Scientist: The target is a bacterial adenine-specific DNA-methyltransferase.

Its sequence is: MKHSFARKLRREQTDVERKLWYALRDRRFQGFKFRRQQPVGTYIVDFVCFDAKLIIELDGGQHGDDAHLVYDGARSERLKADGFRVLRFWNYEVIENFDGVLEGIERVLPQTCKT

The starting minibinder is: PEVWLDIKTTDPEEILRQVERVVDSAPPDTFIFVRDPYGETYPLGSNLSKEEILKRVREMIKKYLNR

Predicted structure:
């Protein structure tokens, strides 16, 4: 029975999303307001900060390769045309290199001018 | 320091060549961002070996660019 691998992937995705959300919620990350699972245009994104026009997507959502994937080139170009920058991380980056994930997000956030 | 590589092609061999050039020329501890032709950015970090970076780029190509 192959379900143990798929279940492991789903649990890891849930834990990964929670781990990143914990660092971003309540303006914890440099004072920026992040929201999760938010509609932006006609798309639902994993995380967004509207003030910074930054979208963060985690690869391997609940379904991984055998799941409903929302990524495509047209989506990415539409979000970019609306002024959003989209960062994409793999789940294992969040697990194995969380400091690098946070550094990547920090580097693309605006300086906020005053922090 | 950081470096941004804007990929303008979906050709896997060209993408890997461009990434390898950047990795080979960047100072140690340089944070590398790769942006695909559709505008998505893949932060690759500053502490990965060249081999690890290239492996992640191959996964990006396979999964997202549909070469």
């Amino acid at each position: 029975m192959k379900h143990s691998f798929a279940r492991k992937l789903r649990r890891e995705q849930t834990d990964v999303e929670r781990k990143l959300w914990y660092a971003l919620r309540d303006r914890r990350f440099q004072g920026f307001k992040f929201r999760r699972q938010q509609p932006v245009g006609t798309y639902i994104v994993d995380f967004v900060c509207f003030d910074a026009k930054l979208i963060i997507e985690l690869d391997g959502g609940q379904h991984g390769d055998d799941a409903h994937l929302v990524y495509d080139g047209a989506r990415s170009e539409r979000l970019k045309a609306d002024g959003f920058r989209v960062l994409r991380f793999w789940n294992y980056e969040v697990i194995e290199n969380f400091d690098g994930v946070l550094e990547g997000i920090e580097r693309v956030l605006p300086q906020t001018c005053k922090t | 320091p950081e470096v941004w590589l804007d990929i303008k092609t979906t050709d896997p061999e060209e993408i890997l060549r461009q990434v390898e050039r950047v990795v080979d020329s960047a100072p140690p501890d340089t944070f590398i961002f790769v942006r695909d032709p559709y505008g998505e950015t893949y932060p690759l970090g500053s502490n990965l070996s060249k081999e690890e970076i290239l492996k992640r780029v191959r996964e990006m190509i396979k999964k997202y660019l549909n070469r």

Colleague: Every structure and effect here is a computed prediction, with no experiment to confirm it.

Scientist: What happens with F31D in the binder's second strand plus E40L in its third?

Colleague: The predicted effect is strongly negative, so the starting design remains the reference. Phe31 lies against target Glu103, Gly104 and Arg107, while Glu40 hydrogen-bonds to target Ser76 and forms a salt bridge with Arg88. The variant cannot be placed reliably, and either substitution could be responsible.

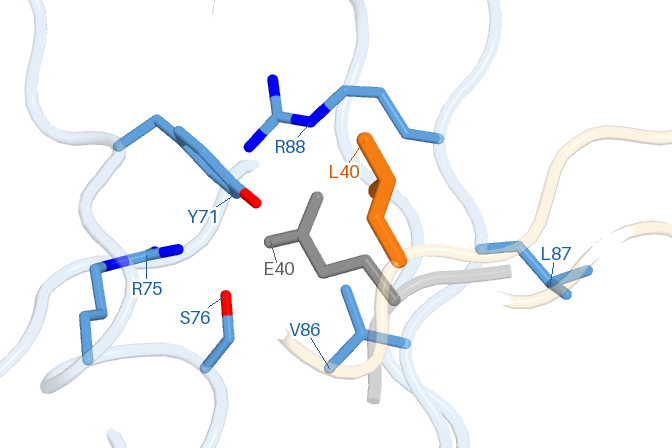
E40L overlaid on the earlier pose, with the old side chain gray, the new one orange, and target residues including Ser76 and Arg88 blue. Only one of the repeated predictions is pictured each time, with dashes for its possible hydrogen bonds; the description keeps to bonds found in a majority of the models.

Scientist: What about E40D alone?

Colleague: Its predicted effect is positive, and it becomes the reference. The shorter acid keeps both bonds to target Ser76 and Arg88. The binder shifts, bringing its Glu59 against target Trp90 as its Met60 leaves that ring, so the benefit may lie in the overall seating.

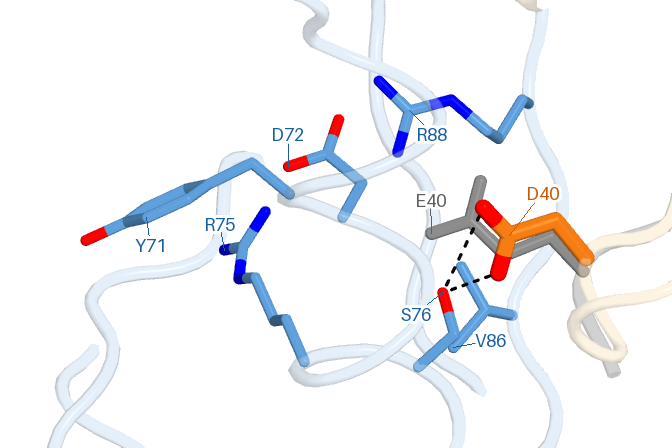
E40D near target Ser76, Val86 and Arg88.

Scientist: And D40L with E59I, in the second helix?

Colleague: The pair is predicted to be negative and is dropped. In a different pose, Leu40 touches target Asp59, Arg88 and Trp90 but cannot make the acid's polar bonds. Ile59 only grazes target Tyr92, where glutamate makes a hydrogen bond. Either loss could matter.

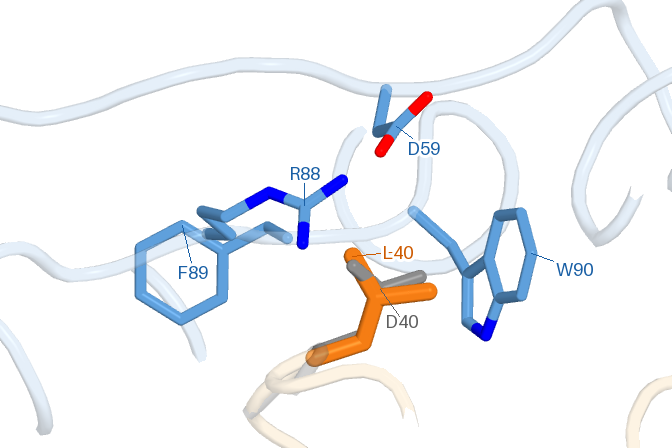
D40L near target Asp59, Arg88 and Trp90, with the old binder overlaid on the new pose.

Scientist: How about D36T in the second strand and K63F in the second helix?

Colleague: Together they have a positive predicted effect, and both carry forward. Asp36 has no steady partner, whereas Thr36 hydrogen-bonds to target Tyr71. Phe63 gives up lysine's salt bridge with target Asp59 but rests against it, Leu69, Val70, Tyr71 and Trp90, and removes a positive charge near target Arg88. A ring plausibly suits this largely hydrophobic patch, though neither substitution can be credited alone.

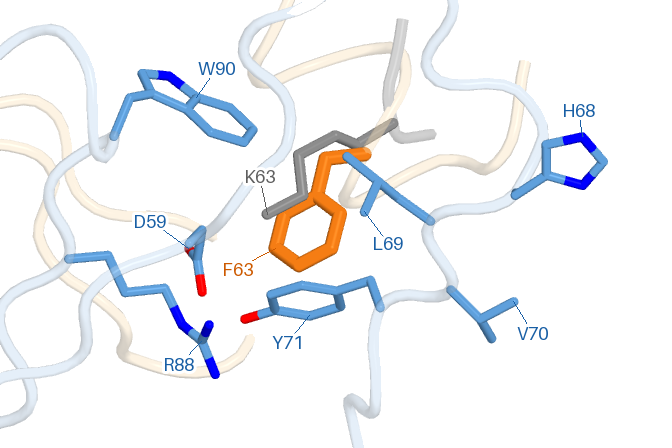
K63F among target Asp59, Leu69, Tyr71, Arg88 and Trp90.

Scientist: What does G39Q do in the third strand?

Colleague: The predicted effect is negative, so glycine stays. Gly39 only brushes target Lys80 and Val86. Glutamine makes fuller contact with Lys80, but binder Thr36 loses its hydrogen bond to target Tyr71, perhaps because a side chain here disturbs the nearby backbone.

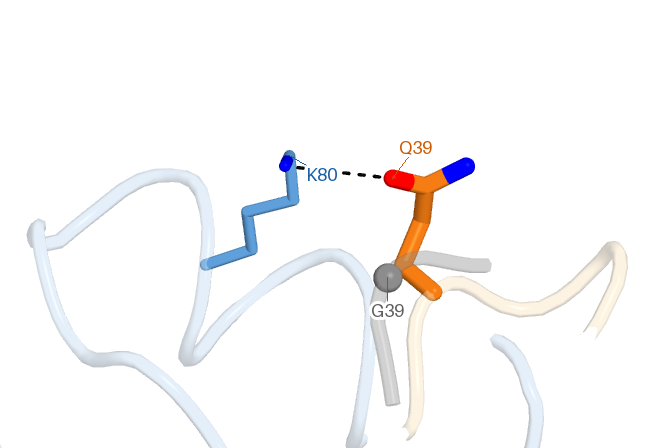
G39Q beside target Lys80.

Scientist: And E2L, in the first strand?

Colleague: That has a strongly negative predicted effect. Glu2 forms a salt bridge with target Arg107, which leucine cannot supply, and no dependable pose emerges. The charge pair may help anchor this strand.

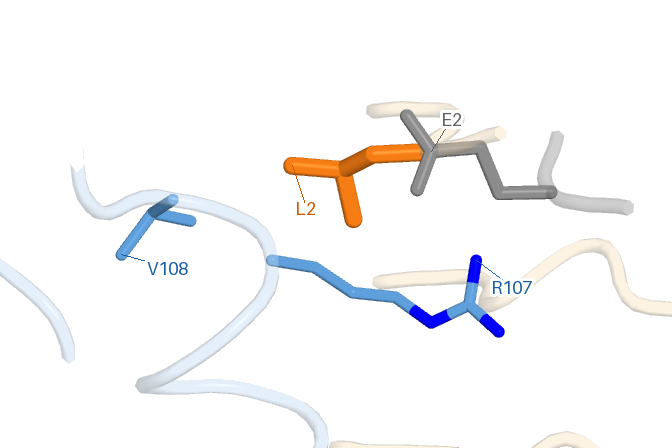
E2L near target Arg107 and Val108.

Scientist: What if D40E restores the longer acid?

Colleague: The predicted effect is neutral, and Asp40 stays. Glutamate keeps the bonds to target Ser76 and Arg88 but loses the one to Tyr71, while binder Tyr42 gains hydrogen bonds to target Asp59 and Arg88. Aspartate's earlier advantage apparently depends on the surrounding sequence.

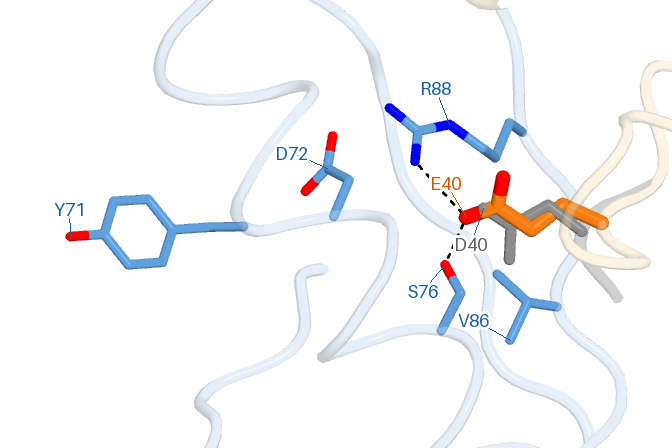
D40E near target Tyr71, Ser76 and Arg88.

Scientist: What about G39W with R56D, in the second helix?

Colleague: The prediction is strongly negative, with no trustworthy placement. Arg56 lies against target Tyr92 and pairs with Glu93, which aspartate might repel. Tryptophan also adds great bulk at binder position 39, so the cause is unresolved.

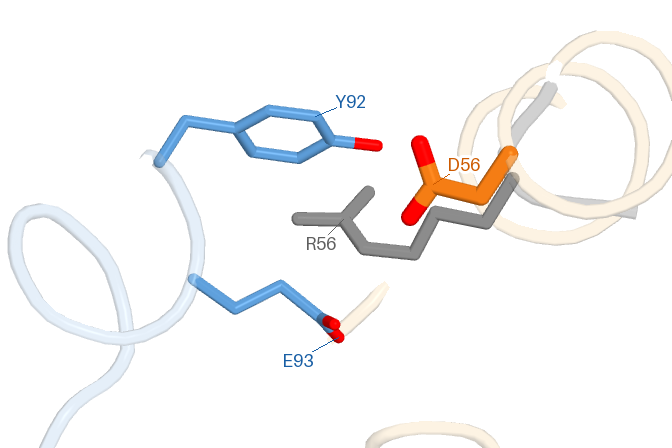
R56D overlaid on the earlier pose, beside target Tyr92 and Glu93.

Scientist: How does F31E fare?

Colleague: It is predicted to be neutral, so Phe31 remains. Glutamate trades the ring's packing against target Gly104 and Arg107 for a salt bridge with Arg107, but sits near the like charge of target Glu103. Binder Ser46 gains a hydrogen bond to Glu103, and these changes may roughly cancel.

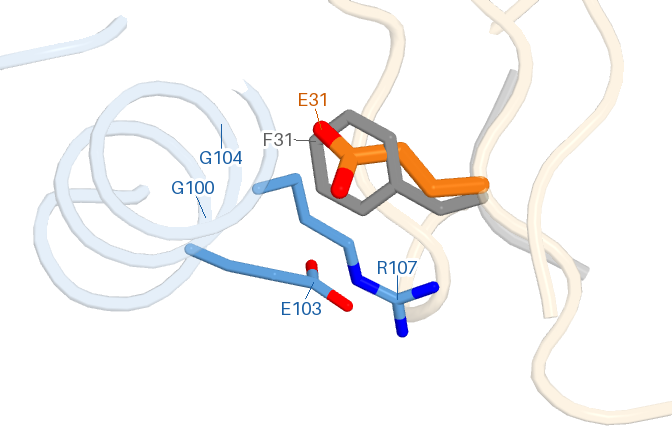
F31E near target Glu103, Gly104 and Arg107.

Scientist: And P43S, in the third strand?

Colleague: Here the predicted effect is negative. Pro43 nestles against target Leu87 and Phe89, while serine keeps only Phe89, and binder Thr36 loses its bond to target Tyr71. Proline's nonpolar ring probably fits this hydrophobic spot better.

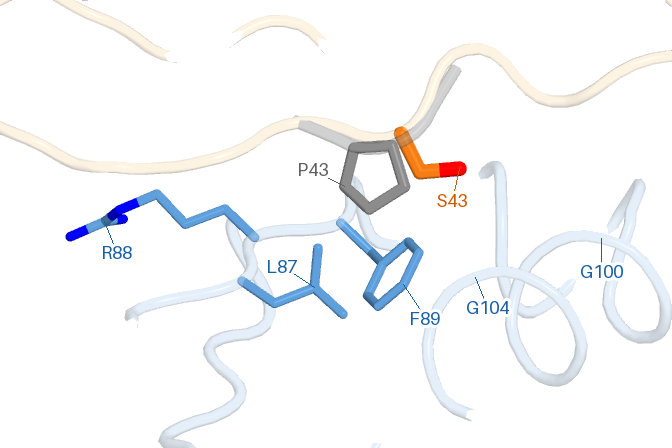
P43S beside target Leu87 and Phe89.

Scientist: What does D40Y give?

Colleague: A large negative effect is predicted, and the binder's placement becomes uncertain. Asp40 hydrogen-bonds to target Tyr71 and Ser76 and pairs with Arg88. Tyrosine lacks the charge and may be too bulky for that space.

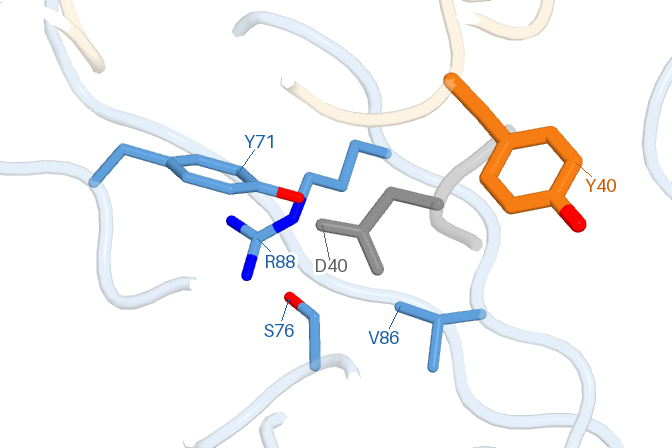
D40Y overlaid on the earlier pose, near target Tyr71, Ser76 and Arg88.

Scientist: And P43D?

Colleague: Its predicted effect is strongly negative too. There is no reliable pose to inspect, but putting a charge where proline meets target Leu87 and Phe89 is probably costlier than putting serine there.

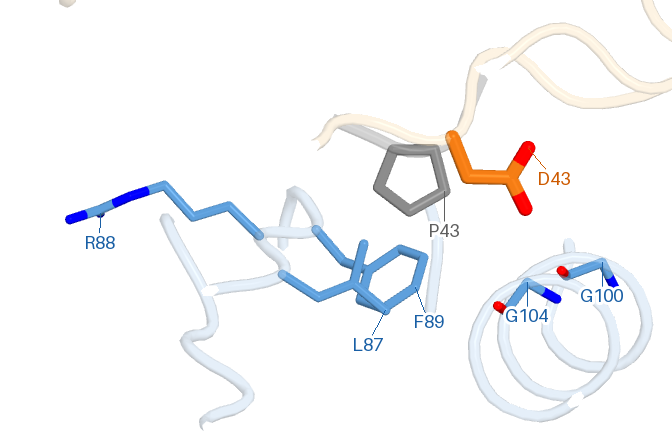
P43D near target Leu87 and Phe89.

Scientist: What about E2Y?

Colleague: It comes out negative in the prediction, so Glu2 stays. Tyrosine only skims target Arg107, and the salt bridge is gone. Taken with leucine, this suggests that the position needs the charge.

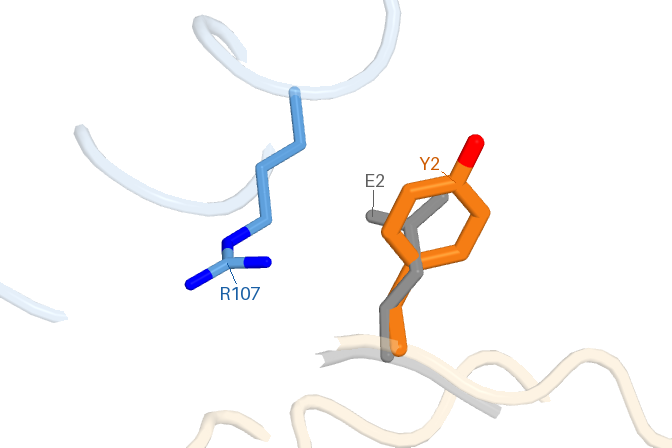
E2Y beside target Arg107.

Scientist: And F31H?

Colleague: The predicted effect is neutral, leaving the reference unchanged. Histidine loses contact with target Gly104 but still rests against Glu103 and Arg107, and both it and binder Ser46 hydrogen-bond to Glu103. This charged surface seems to accept polar partners as readily as phenylalanine.

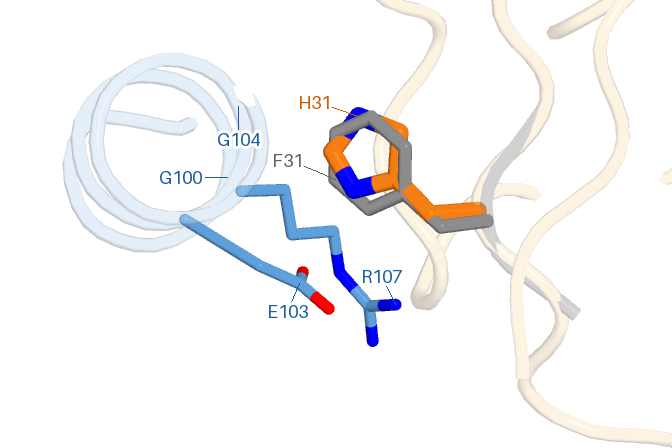
F31H near target Glu103, Gly104 and Arg107.

Scientist: What happens with P43W plus N66V, in the binder's tail?

Colleague: Their predicted effect is strongly negative, without a credible pose. Asn66 hardly reaches target Ala67, whereas Pro43 sits against target Leu87 and Phe89. Crowding by tryptophan is plausible, but the variant does not isolate it.

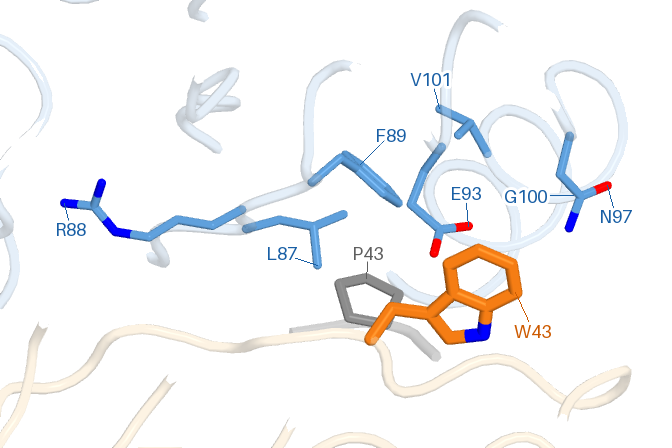
P43W near target Leu87, Phe89 and Val101.

Scientist: How about Y64I, in the second helix?

Colleague: The predicted effect is positive, making this the reference. Both side chains touch target Tyr71, so that contact alone does not explain it. Elsewhere, binder Trp4 gains contact with target Arg85 and binder Ser46 bonds to target Glu103, although binder Arg35 nears Arg85's like charge and Phe63 leaves target Leu69. The smaller residue may let the interface settle differently.

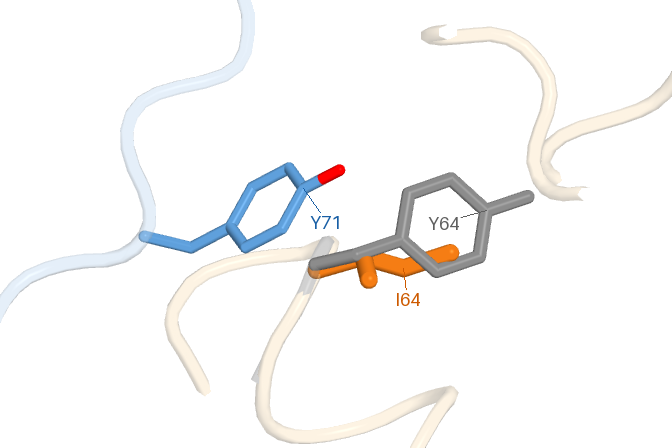
Y64I beside target Tyr71.

Scientist: And I64E at the same position?

Colleague: That is strongly negative in the prediction, so Ile64 stays. Glutamate has no steady contact with the target, and binder Tyr38 also loses its packing against target Tyr71. That target ring appears to prefer an uncharged, hydrophobic neighbor here.

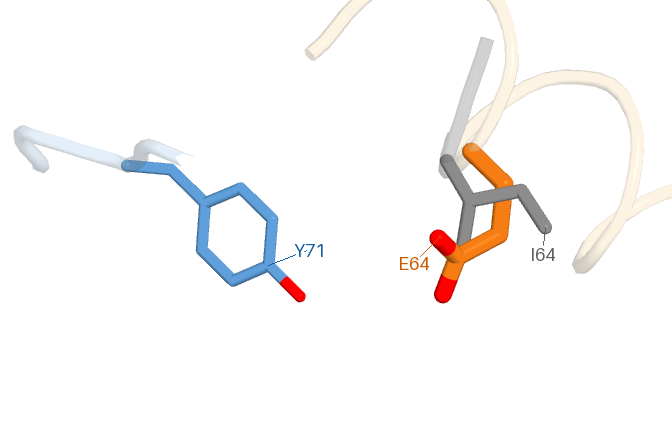
I64E near target Tyr71.

Scientist: What about P43V with F63I?

Colleague: The pair has a large negative predicted effect. Val43 keeps proline's contacts with target Leu87 and Phe89, while Ile63 keeps target Tyr71 and Trp90 but loses Asp59. Such modest changes do not explain the size of the effect. Proline's rigidity or phenylalanine's flat face could matter.

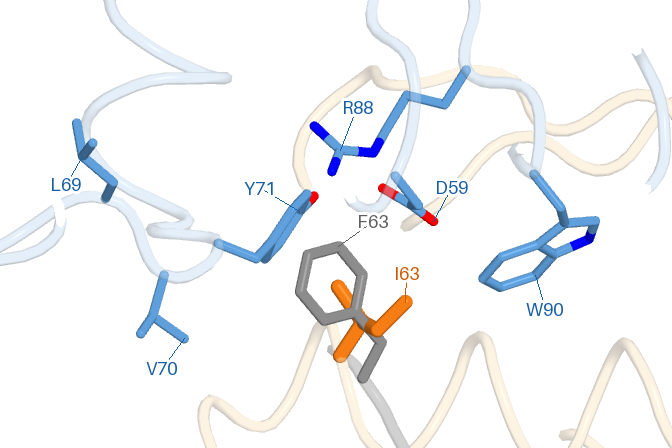
F63I near target Asp59, Tyr71 and Trp90.

Scientist: And E59D on the binder?

Colleague: A neutral effect is predicted, and Glu59 stays. The shorter acid loses packing against target Tyr92 but keeps the hydrogen bond to it and the contact with Trp90, which seems sufficient.

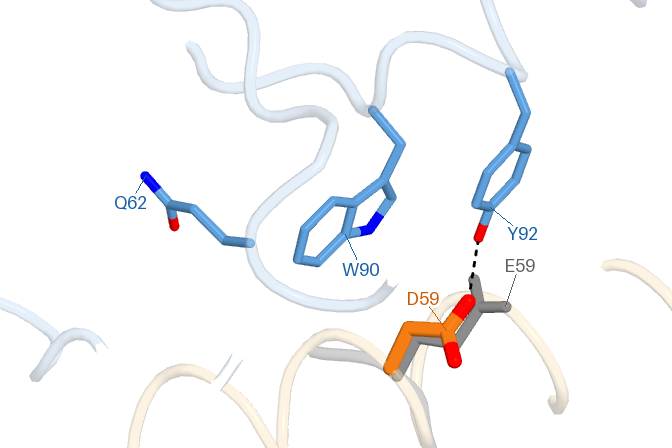
E59D near target Gln62, Trp90 and Tyr92.

Scientist: Which design is best overall?

Colleague: The one carrying D36T, E40D, K63F and Y64I, whose combined predicted effect against the start is strongly positive.

Its sequence is: PEVWLDIKTTDPEEILRQVERVVDSAPPDTFIFVRTPYGDTYPLGSNLSKEEILKRVREMIKFILNR

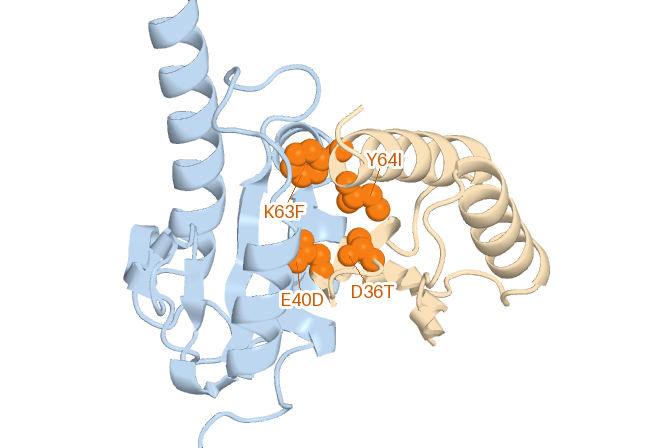
The whole final complex, with the target pale blue, the binder pale orange and the side chains that differ from the start as orange spheres.

Scientist: So what does this target want from a binder?

Colleague: The predictions favor a strand that pairs with the target's own, here through backbone hydrogen bonds from binder Thr41 to target Val86 and Arg88. Along that binder strand, they favor an acid at 40 for target Ser76 and Arg88, proline at 43 against target Leu87 and Phe89, and glycine at 39.

To one side, they favor an acid at binder position 2 facing target Arg107. To the other, they favor hydrophobic packing around target Tyr71 and Trp90, supplied by binder Ile64 and Phe63. The support for Phe63, and for binder Arg56 opposite target Glu93, comes only from paired substitutions. Binder position 31 tolerates phenylalanine, histidine or glutamate, and 59 takes either acid.

The predictions argue against replacing the binder's acids at 2 and 40 with hydrophobic or aromatic residues, adding bulk at 39, giving up proline at 43, or placing an acid at 64.